# A nanobody against HesB, side chain by side chain

Charged groups give up favorable contacts with water when a protein covers them, whereas nonpolar groups generally benefit from burial. The site on the Paenibacillus Fe-S cluster assembly protein HesB posed both problems together: acidic side chains and an arginine shared the surface with a tryptophan, a proline and accessible backbone.

Target sequence: MKLEVTERAVACLQGEWGFEPGEFIRVYARYAGGGAEPYVLGIQKERPRGDGRQESTVAGGMTFFIEEGDMWFVQDKKVTIDATGPDIQFVLE

Starting nanobody: QVQLVESGGGLVQAEGSLRLSCLVSGDDVGLNVAGWYRQAPGKQREFVARIHSNGRIKYADSVRGRFTISKDNSKKTLYLQMGSLQPEDTAVYYCRLLDGIPYWGQGTQVTVSS

Modelled complex:
């Protein structure tokens, strides 16, 4: 399994980000500027295009997915979406 | 680079008003989910107010009816109008933006004297 979402993350995404069951949430690589790691994972509400390979999982009734075009950043690692307090964090293993 | 810069804090007497502003700078961000948190000495940082991406607004119970959150997308600025201020509102107020990833401002001090 390549994409996981913790219960802490579900609570944070619903409360802080306002995401709701039935929604699709894209996990993507984005430029963050500065530092040794110029790219980070981000999330946004977005319907999948349905025309490419993707990895997905369902948590809290929401569908999280990562498209082939973003897989270069995560490669063969497991991506866990977790939360600490009000903030989402990504753990790559 | 994204920066969140708060302004408008200061010293005010009880029952007074202040308006906080948060200017968001950076090319790749907008005011997607934007809000205010605060932290009083010796306390945990707490939620104050938030505007969600669909325009829905939420307030903490302790500020409902006294504070008004608003935003100006064209100026990339978030506001907090604080009225009927009480000493318990004394805290550092932080601007927070969720747009792909979370961003936090550095905070502005609000001090309410009795």
């Amino acid at each position: 399994m390549k994409l996981e979402v913790t219960e802490r993350a579900v609570a944070c995404l619903q409360g802080e980000w306002g995401f709701e069951p039935g929604e699709f949430i894209r996990v993507y690589a984005r430029y963050a500027g500065g530092g040794a790691e110029p790219y980070v994972l981000g999330i946004q509400k977005e319907r999948p295009r349905g025309d490419g390979r993707q990895e997905s999982t369902v948590a809290g009734g929401m569908t999280f997915f990562i498209e082939e075009g973003d897989m270069w950043f995560v490669q063969d690692k497991k991506v866990t979406i977790d939360a600490t307090g009000p903030d989402i964090q990504f753990v790559l293993e | 680079q994204v920066q969140l810069v708060e302004s408008g804090g200061g010293l005010v007497q009880a029952e007074g008003s202040l308006r906080l502003s948060c200017l968001v700078s950076g090319d790749d961000v907008g005011l997607n989910v934007a809000g205010w948190y605060r932290q009083a000495p010796g306390k945990q940082r707490e939620f104050v107010a938030r505007i969600h991406s669909n325009g829905r607004i939420k307030y903490a119970d302790s500020v409902r009816g006294r504070f008004t959150i608003s935003k100006d997308n064209s100026k990339k600025t978030l506001y907090l109008q604080m009225g009927s201020l009480q000493p318990e509102d004394t805290a550092v107020y932080y601007c927070r933006l969720l747009d792909g990833i979370p961003y936090w401002g550095q905070g502005t001090q609000v001090t309410v004297s009795s």

Every structure and effect described here was predicted, and none was measured. Residues are numbered sequentially along each chain, without an antibody numbering scheme.

At the start, the binder's Tyr37, Arg50 and Arg96 converged on target Glu16, while its Arg96 and Trp104 engaged target Pro86 and Asp87. Other CDR3 residues reached target Trp17, Arg30, Val40 and Ile43. A script made each mutant from the incumbent, the best design so far, against which it was then compared.

## Around target Glu16 and Trp17

R50H+L98S+P102I was predicted to be damaging. Binder Arg50 had formed a salt bridge with target Glu16 and a hydrogen bond to the Gly15 backbone, while binder Leu98 had rested against target Glu16 and Trp17. The mutant docked differently, with His50 against target Pro86, Ser98 hydrogen-bonded to target Asp87, and Ile102 only grazing that aspartate. Shorter and usually neutral, histidine was probably a poor partner for glutamate.

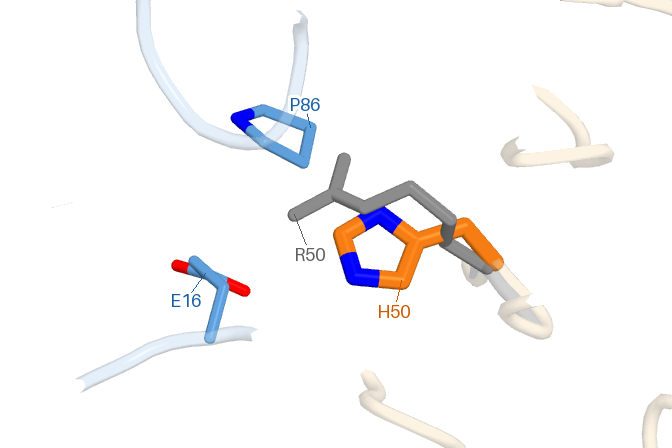
R50H near target Glu16 and Pro86, with the old binder laid onto the new pose, the old side chain gray, the new one orange and target residues blue. Each close-up shows one of several predicted models, with close polar atoms joined by dashes; the text follows the consensus of the predictions, so the two can differ.

R96V+L98D+Y103K was predicted to be severely damaging, and no reliable docking emerged. Binder Arg96 had paired with target Glu16 and Asp87, and binder Tyr103 had hydrogen-bonded to target Arg30. The new aspartate and lysine could each have faced a like charge, making repulsion a plausible contributor.

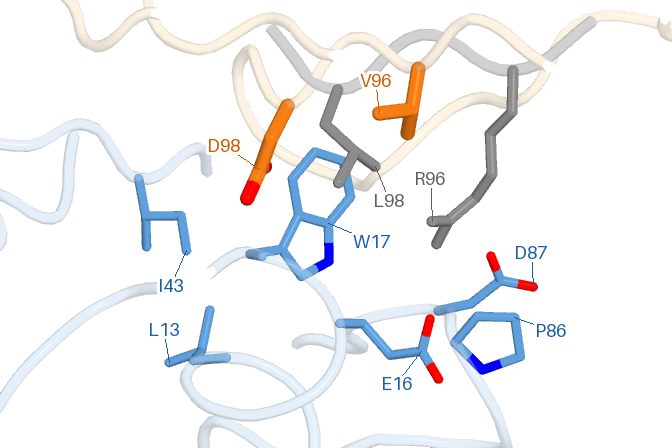
L98D and R96V beside target Glu16, Trp17, Pro86 and Asp87.

The prediction for V29I+R50Y+L98T was also strongly damaging. Binder Val29 had scarcely reached target Arg30, so suspicion fell on the other positions: tyrosine lacked arginine's charge for target Glu16, and threonine offered target Trp17 less nonpolar surface than leucine. The mutant's placement was too uncertain to check either explanation.

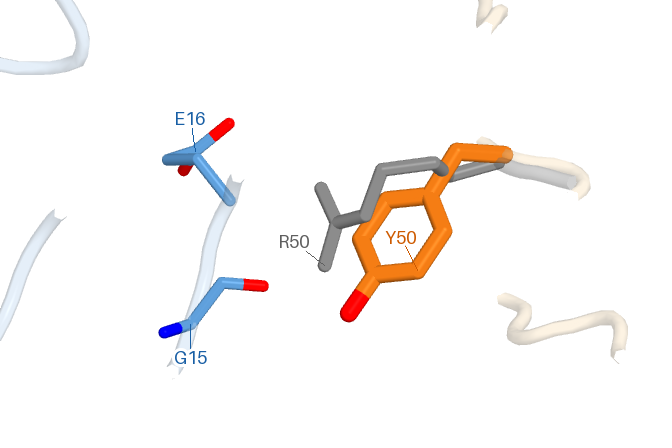
R50Y overlaid on the earlier pose, with target Gly15 and Glu16.

D28G+V33I+H52Y was predicted to be advantageous and became the incumbent. Binder Val33 and His52 had only brushed the target. Now Ile33 lay against target Trp17, and Tyr52 covered target Trp17 and Gly18. An extra methyl group and a larger ring plausibly filled space around the indole, although no mutation was tested alone. Binder position 28 stayed peripheral, and binder Ile101 lost its contact with target Val40.

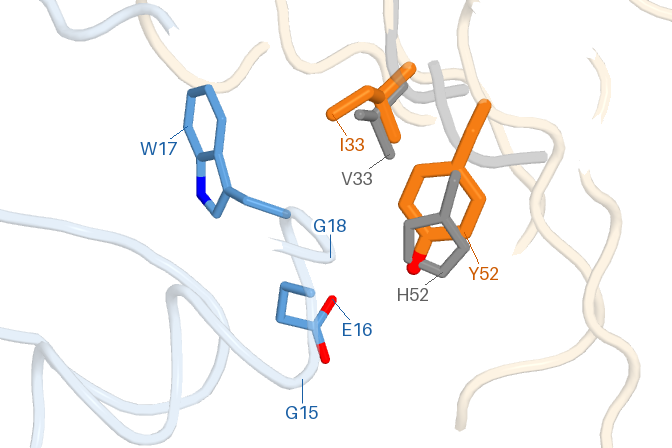
H52Y and V33I beside target Gly15, Glu16, Trp17 and Gly18.

## CDR2 at the helix, CDR3 at the strands

Against this new incumbent, R50K+G100S+I101L was predicted to be severely damaging. Binder Gly100 had shared a backbone hydrogen bond with target Ile43, and binder Ile101 had leaned on target Arg30. Lysine preserved the charge of binder Arg50 but not its branched guanidinium, which had reached the backbone of target Gly15 and Glu16. Without a dependable complex, the cause remained open.

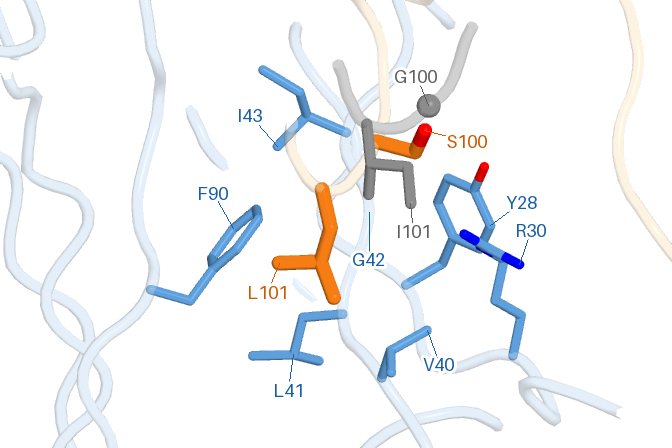
I101L and G100S near target Arg30, Val40, Gly42 and Ile43.

V29Y+R50S+Y52H came out as highly damaging in the prediction, with no settled binding arrangement. Serine could not replace the salt bridge from binder Arg50 to target Glu16, and histidine reversed the change that had brought binder position 52 against target Trp17 and Gly18. CDR2 probably lost much of its hold on the helix end.

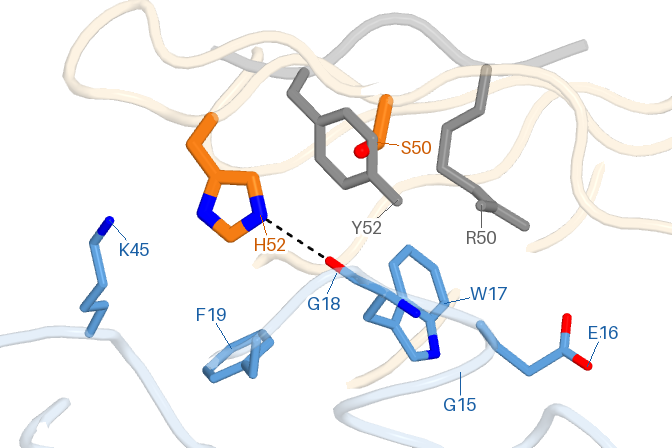
Y52H and R50S with target Gly15, Glu16, Trp17 and Gly18.

For R96V+I101R+Y103L, the predicted effect was severely damaging, and the docking was unresolved. Valine removed a positive charge between target Glu16 and Asp87, and leucine lacked the hydroxyl of binder Tyr103, which had hydrogen-bonded to target Arg30. The binder's new Arg101 may also have repelled that target arginine.

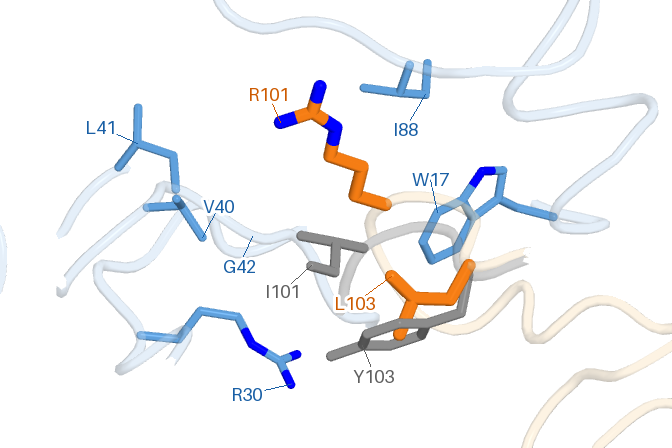
I101R and Y103L overlaid on the earlier pose, near target Trp17, Arg30 and Val40.

Y52I+D99K+G100E was predicted to be strongly damaging and gave no trustworthy complex. Binder Asp99 and Gly100 had used their backbones to bond to target Arg30 and Ile43, respectively. Side chains influence backbone shape, so the replacements might have disturbed this turn, while isoleucine removed the ring beside target Trp17.

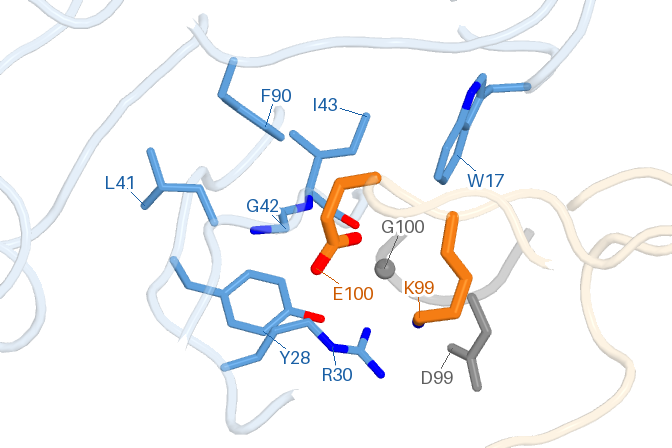
G100E and D99K overlaid on the earlier pose, near target Tyr28, Arg30 and Ile43.

With I33T+R50N+Y52K, the prediction was again severely damaging. The binder's Ile33 and Tyr52, both in contact with target Trp17, became more polar, and its position 50 lost the charge that complemented target Glu16. No clear placement emerged, but the chemistry looked mismatched to both target residues.

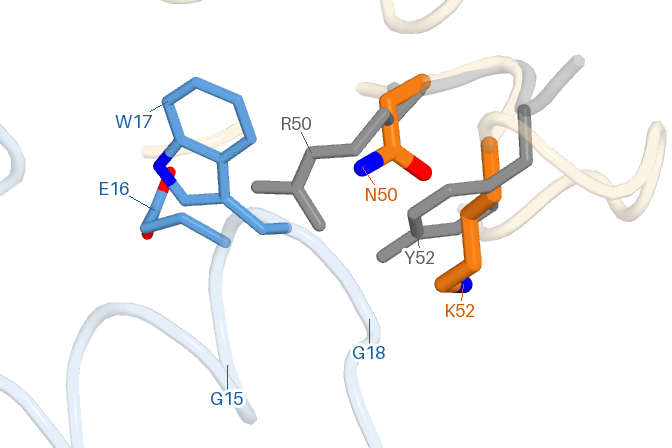
Y52K and R50N overlaid on the earlier pose, with target Gly15 through Gly18.

R96N+D99P+I101E was predicted to be highly damaging, leaving the binder's orientation uncertain. Asparagine could not reproduce the salt bridges of binder Arg96. Proline restricts the backbone and lacks an amide hydrogen, so it may have reshaped the turn where binder Asp99 had bonded to target Arg30. Glutamate added negative charge to a loop approaching a partly acidic site.

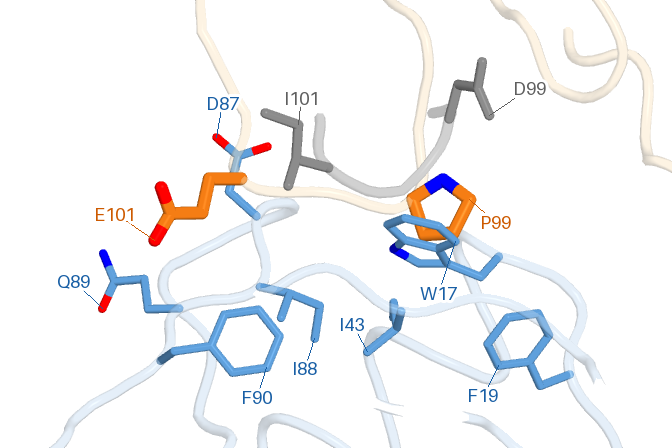
I101E and D99P overlaid on the earlier pose, near target Trp17, Ile43 and Asp87.

The computed effect of I33Q+R96K+Y103N was severely damaging, with no credible docking. Keeping a positive charge at binder position 96 was therefore insufficient in this combination. Glutamine put a polar amide where isoleucine had met target Trp17, and asparagine was perhaps too short to reach target Arg30 as tyrosine had.

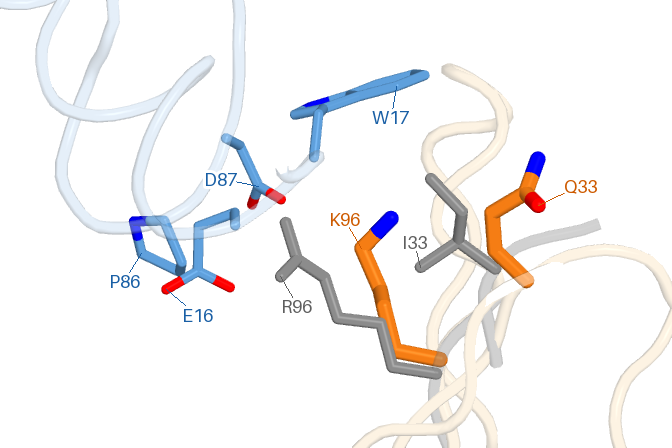
R96K and I33Q overlaid on the earlier pose, with target Glu16, Trp17, Pro86 and Asp87.

## The interface rim and the CDR3 turn

G30S+N32D+P102A was predicted to be advantageous, and all three mutations were carried forward. Binder positions 30 and 32 had no persistent target contact before or after, and binder Ala102 only skimmed target Asp87, where proline had fitted closely. The contacts did not explain the gain; an effect on loop shape was one possibility.

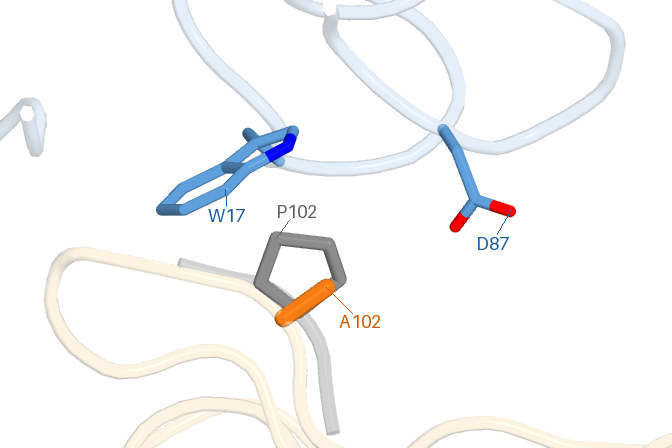
P102A beside target Trp17 and Asp87.

Made from that incumbent, K58S+R96G+G100Y was predicted to be strongly damaging and could not be placed reliably. Binder Lys58 had hardly touched target Gly15, making CDR3 the likelier source of trouble. Glycine removed the side chain spanning target Glu16, Pro86 and Asp87 and may have loosened the loop, while tyrosine added a rigid ring near target Ile43.

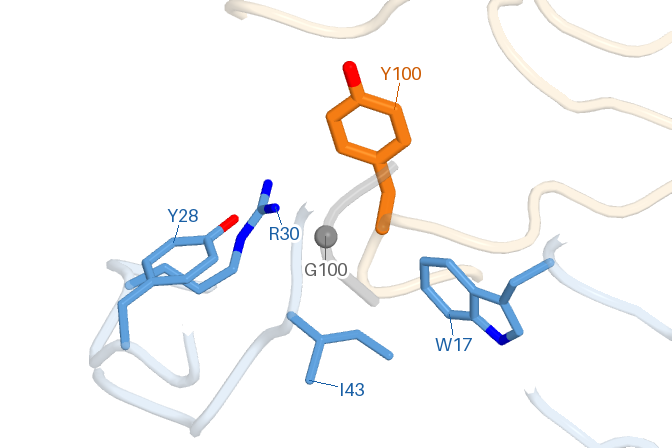
G100Y overlaid on the earlier pose, with target Trp17, Tyr28, Arg30 and Ile43.

G28E+R96L+G100M was predicted to be tolerated, roughly matching the incumbent, which stayed in place. Binder Leu96 gave up arginine's salt bridges but still touched target Pro86. Binder Met100 kept the backbone bond to target Ile43 and added packing against target Arg30, while binder Glu28 made no lasting contact. Elsewhere, the binder's Tyr37 and Ala102 settled against target Pro86 and Asp87, respectively, and its Asp99 lost the backbone bond to target Arg30. New packing may have offset the lost polar interactions. Evidently neither Arg96 nor Gly100 was indispensable to the binder.

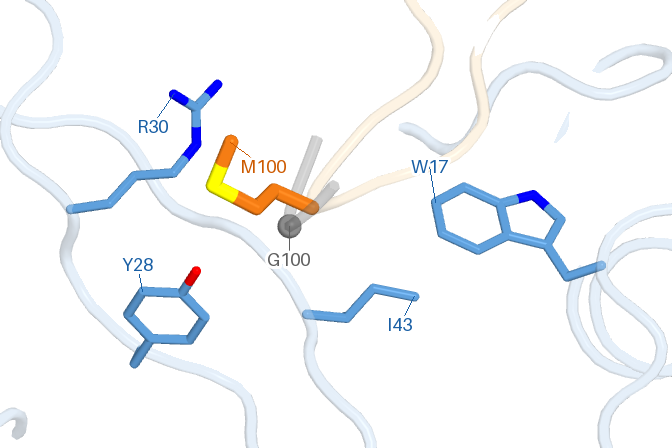
G100M beside target Trp17, Tyr28, Arg30 and Ile43.

For K58L+D99I+G100S, the prediction was severely damaging, with no well-defined complex. Binder position 58 had been marginal, whereas positions 99 and 100 had made backbone bonds to target Arg30 and Ile43. Because methionine had been accommodated at 100, serine's size alone was an unlikely explanation. Isoleucine, branched close to the backbone, may have favored a different turn.

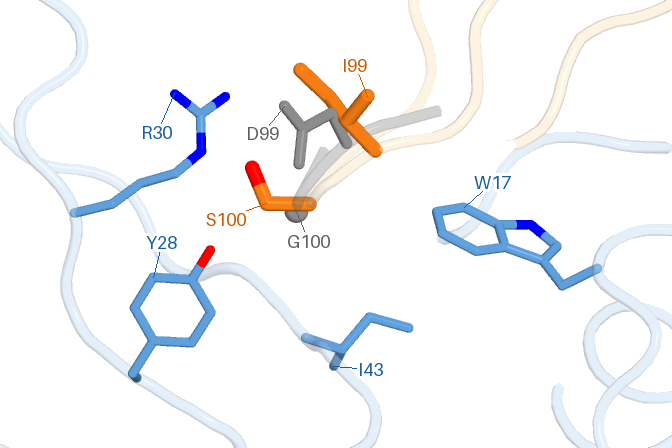
G100S and D99I near target Trp17, Tyr28, Arg30 and Ile43.

## Packing against target Trp17 and Pro86

I33W+R50K+Y52F was predicted to be damaging. Binder Trp33 lay against target Glu16 and Trp17 and bonded to the Glu16 backbone. Binder Lys50 retained the salt bridge and the bond to target Gly15, and binder Phe52 covered target Trp17 and Gly18. However, positions 50 and 52 both lost their hydrogen bonds to the target Glu16 backbone, and lysine no longer packed against that residue. Guanidinium and hydroxyl groups thus seemed to offer something beyond charge and ring shape.

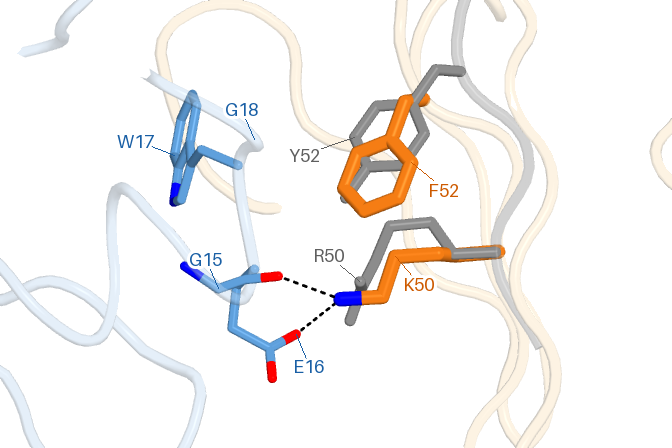
Y52F and R50K beside target Gly15, Glu16, Trp17 and Gly18.

I33T+L98I+G100A was computed to be strongly damaging. Binder Thr33 largely lost touch with target Trp17, binder Ile98 kept leucine's contacts, and binder Ala100 met target Gly42 and Phe90 without the backbone bond to Ile43. The binder's Asp99 exchanged its backbone bond to target Arg30 for a salt bridge, and its Tyr103 lost the bond to that arginine. Binder Tyr52 gained contact with target Trp17 but released the Glu16 backbone. Small substitutions had apparently unsettled a wider hydrogen-bond network.

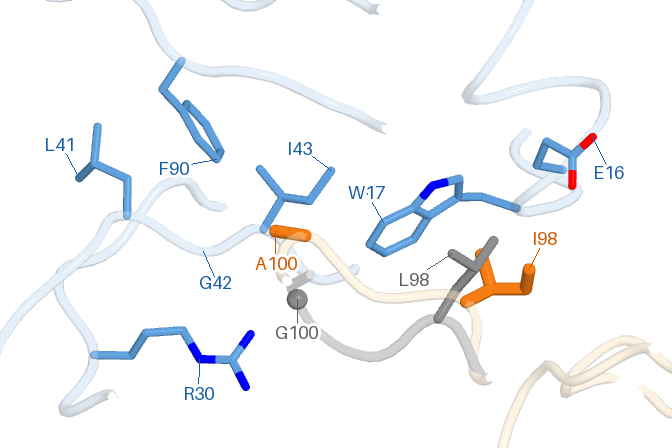
G100A and L98I near target Trp17, Gly42, Ile43 and Phe90, with the old binder laid onto the new pose.

R56S+R96L+L98V was predicted to be damaging. Binder position 56 lost only a faint contact with target Gly18. Binder Leu96 lacked the salt bridges and this time scarcely reached target Pro86, while binder Val98 held target Trp17 but no longer Glu16. The binder's Tyr37 and Ala102 gained the same packing as in the tolerated R96L mutant, so the difference might have come from shortening position 98 or from the absence of Met100.

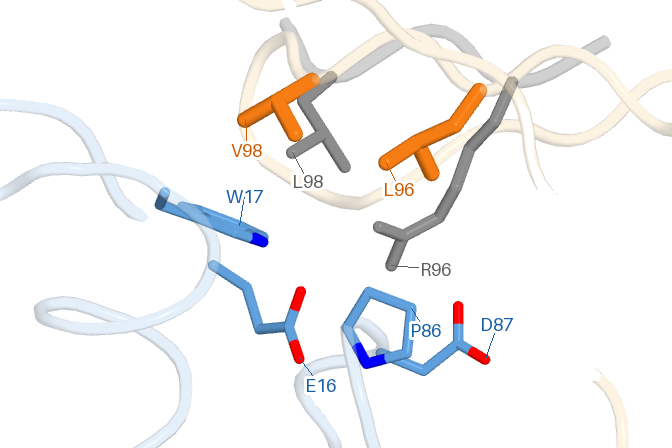
R96L and L98V with target Glu16, Trp17, Pro86 and Asp87.

## The interface as a whole

The best design carried D28G+V33I+H52Y and G30S+N32D+P102A, which together were predicted to be highly advantageous over the start and gave a confidently modelled interface.

Final sequence: QVQLVESGGGLVQAEGSLRLSCLVSGDGVSLDIAGWYRQAPGKQREFVARIYSNGRIKYADSVRGRFTISKDNSKKTLYLQMGSLQPEDTAVYYCRLLDGIAYWGQGTQVTVSS

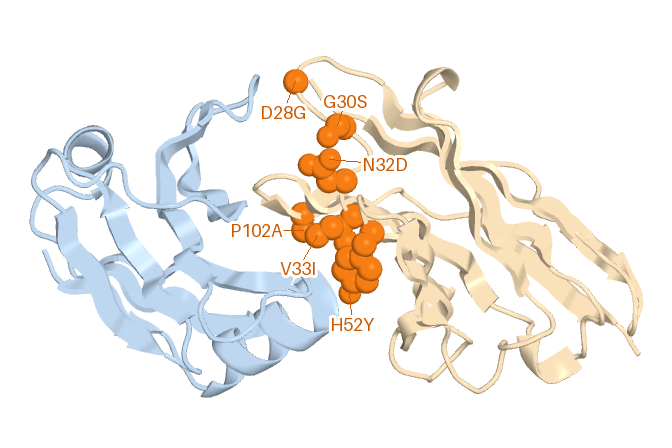
The final complex, with the target pale blue, the binder pale orange and side chains that differ from the start as orange spheres.

The predictions favored a binder that surrounded target Glu16 with positive charge and hydrogen-bond donors, supplied by Arg50, Arg96 and Tyr37. Target Trp17 was best matched by the binder's nonpolar Ile33 and Leu98, with its Tyr52 offering a ring to target Gly18 and a hydrogen bond to the Glu16 backbone. Binder Arg96 and Trp104 held target Pro86 and Asp87. The favored CDR3 presented the backbones of Asp99 and Gly100 to target Arg30 and Ile43, with binder Tyr103 also bonding to that arginine.

The predictions disfavored every mutant that replaced binder Arg50 or Leu98, put threonine or glutamine at 33, or altered Asp99, Ile101 or Tyr103. Replacing binder Arg96 or Gly100 was tolerated only when Leu96 and Met100 came together, alongside Glu28. Since mutations always arrived in groups, these preferences applied to combinations, and each residue's share remained an inference.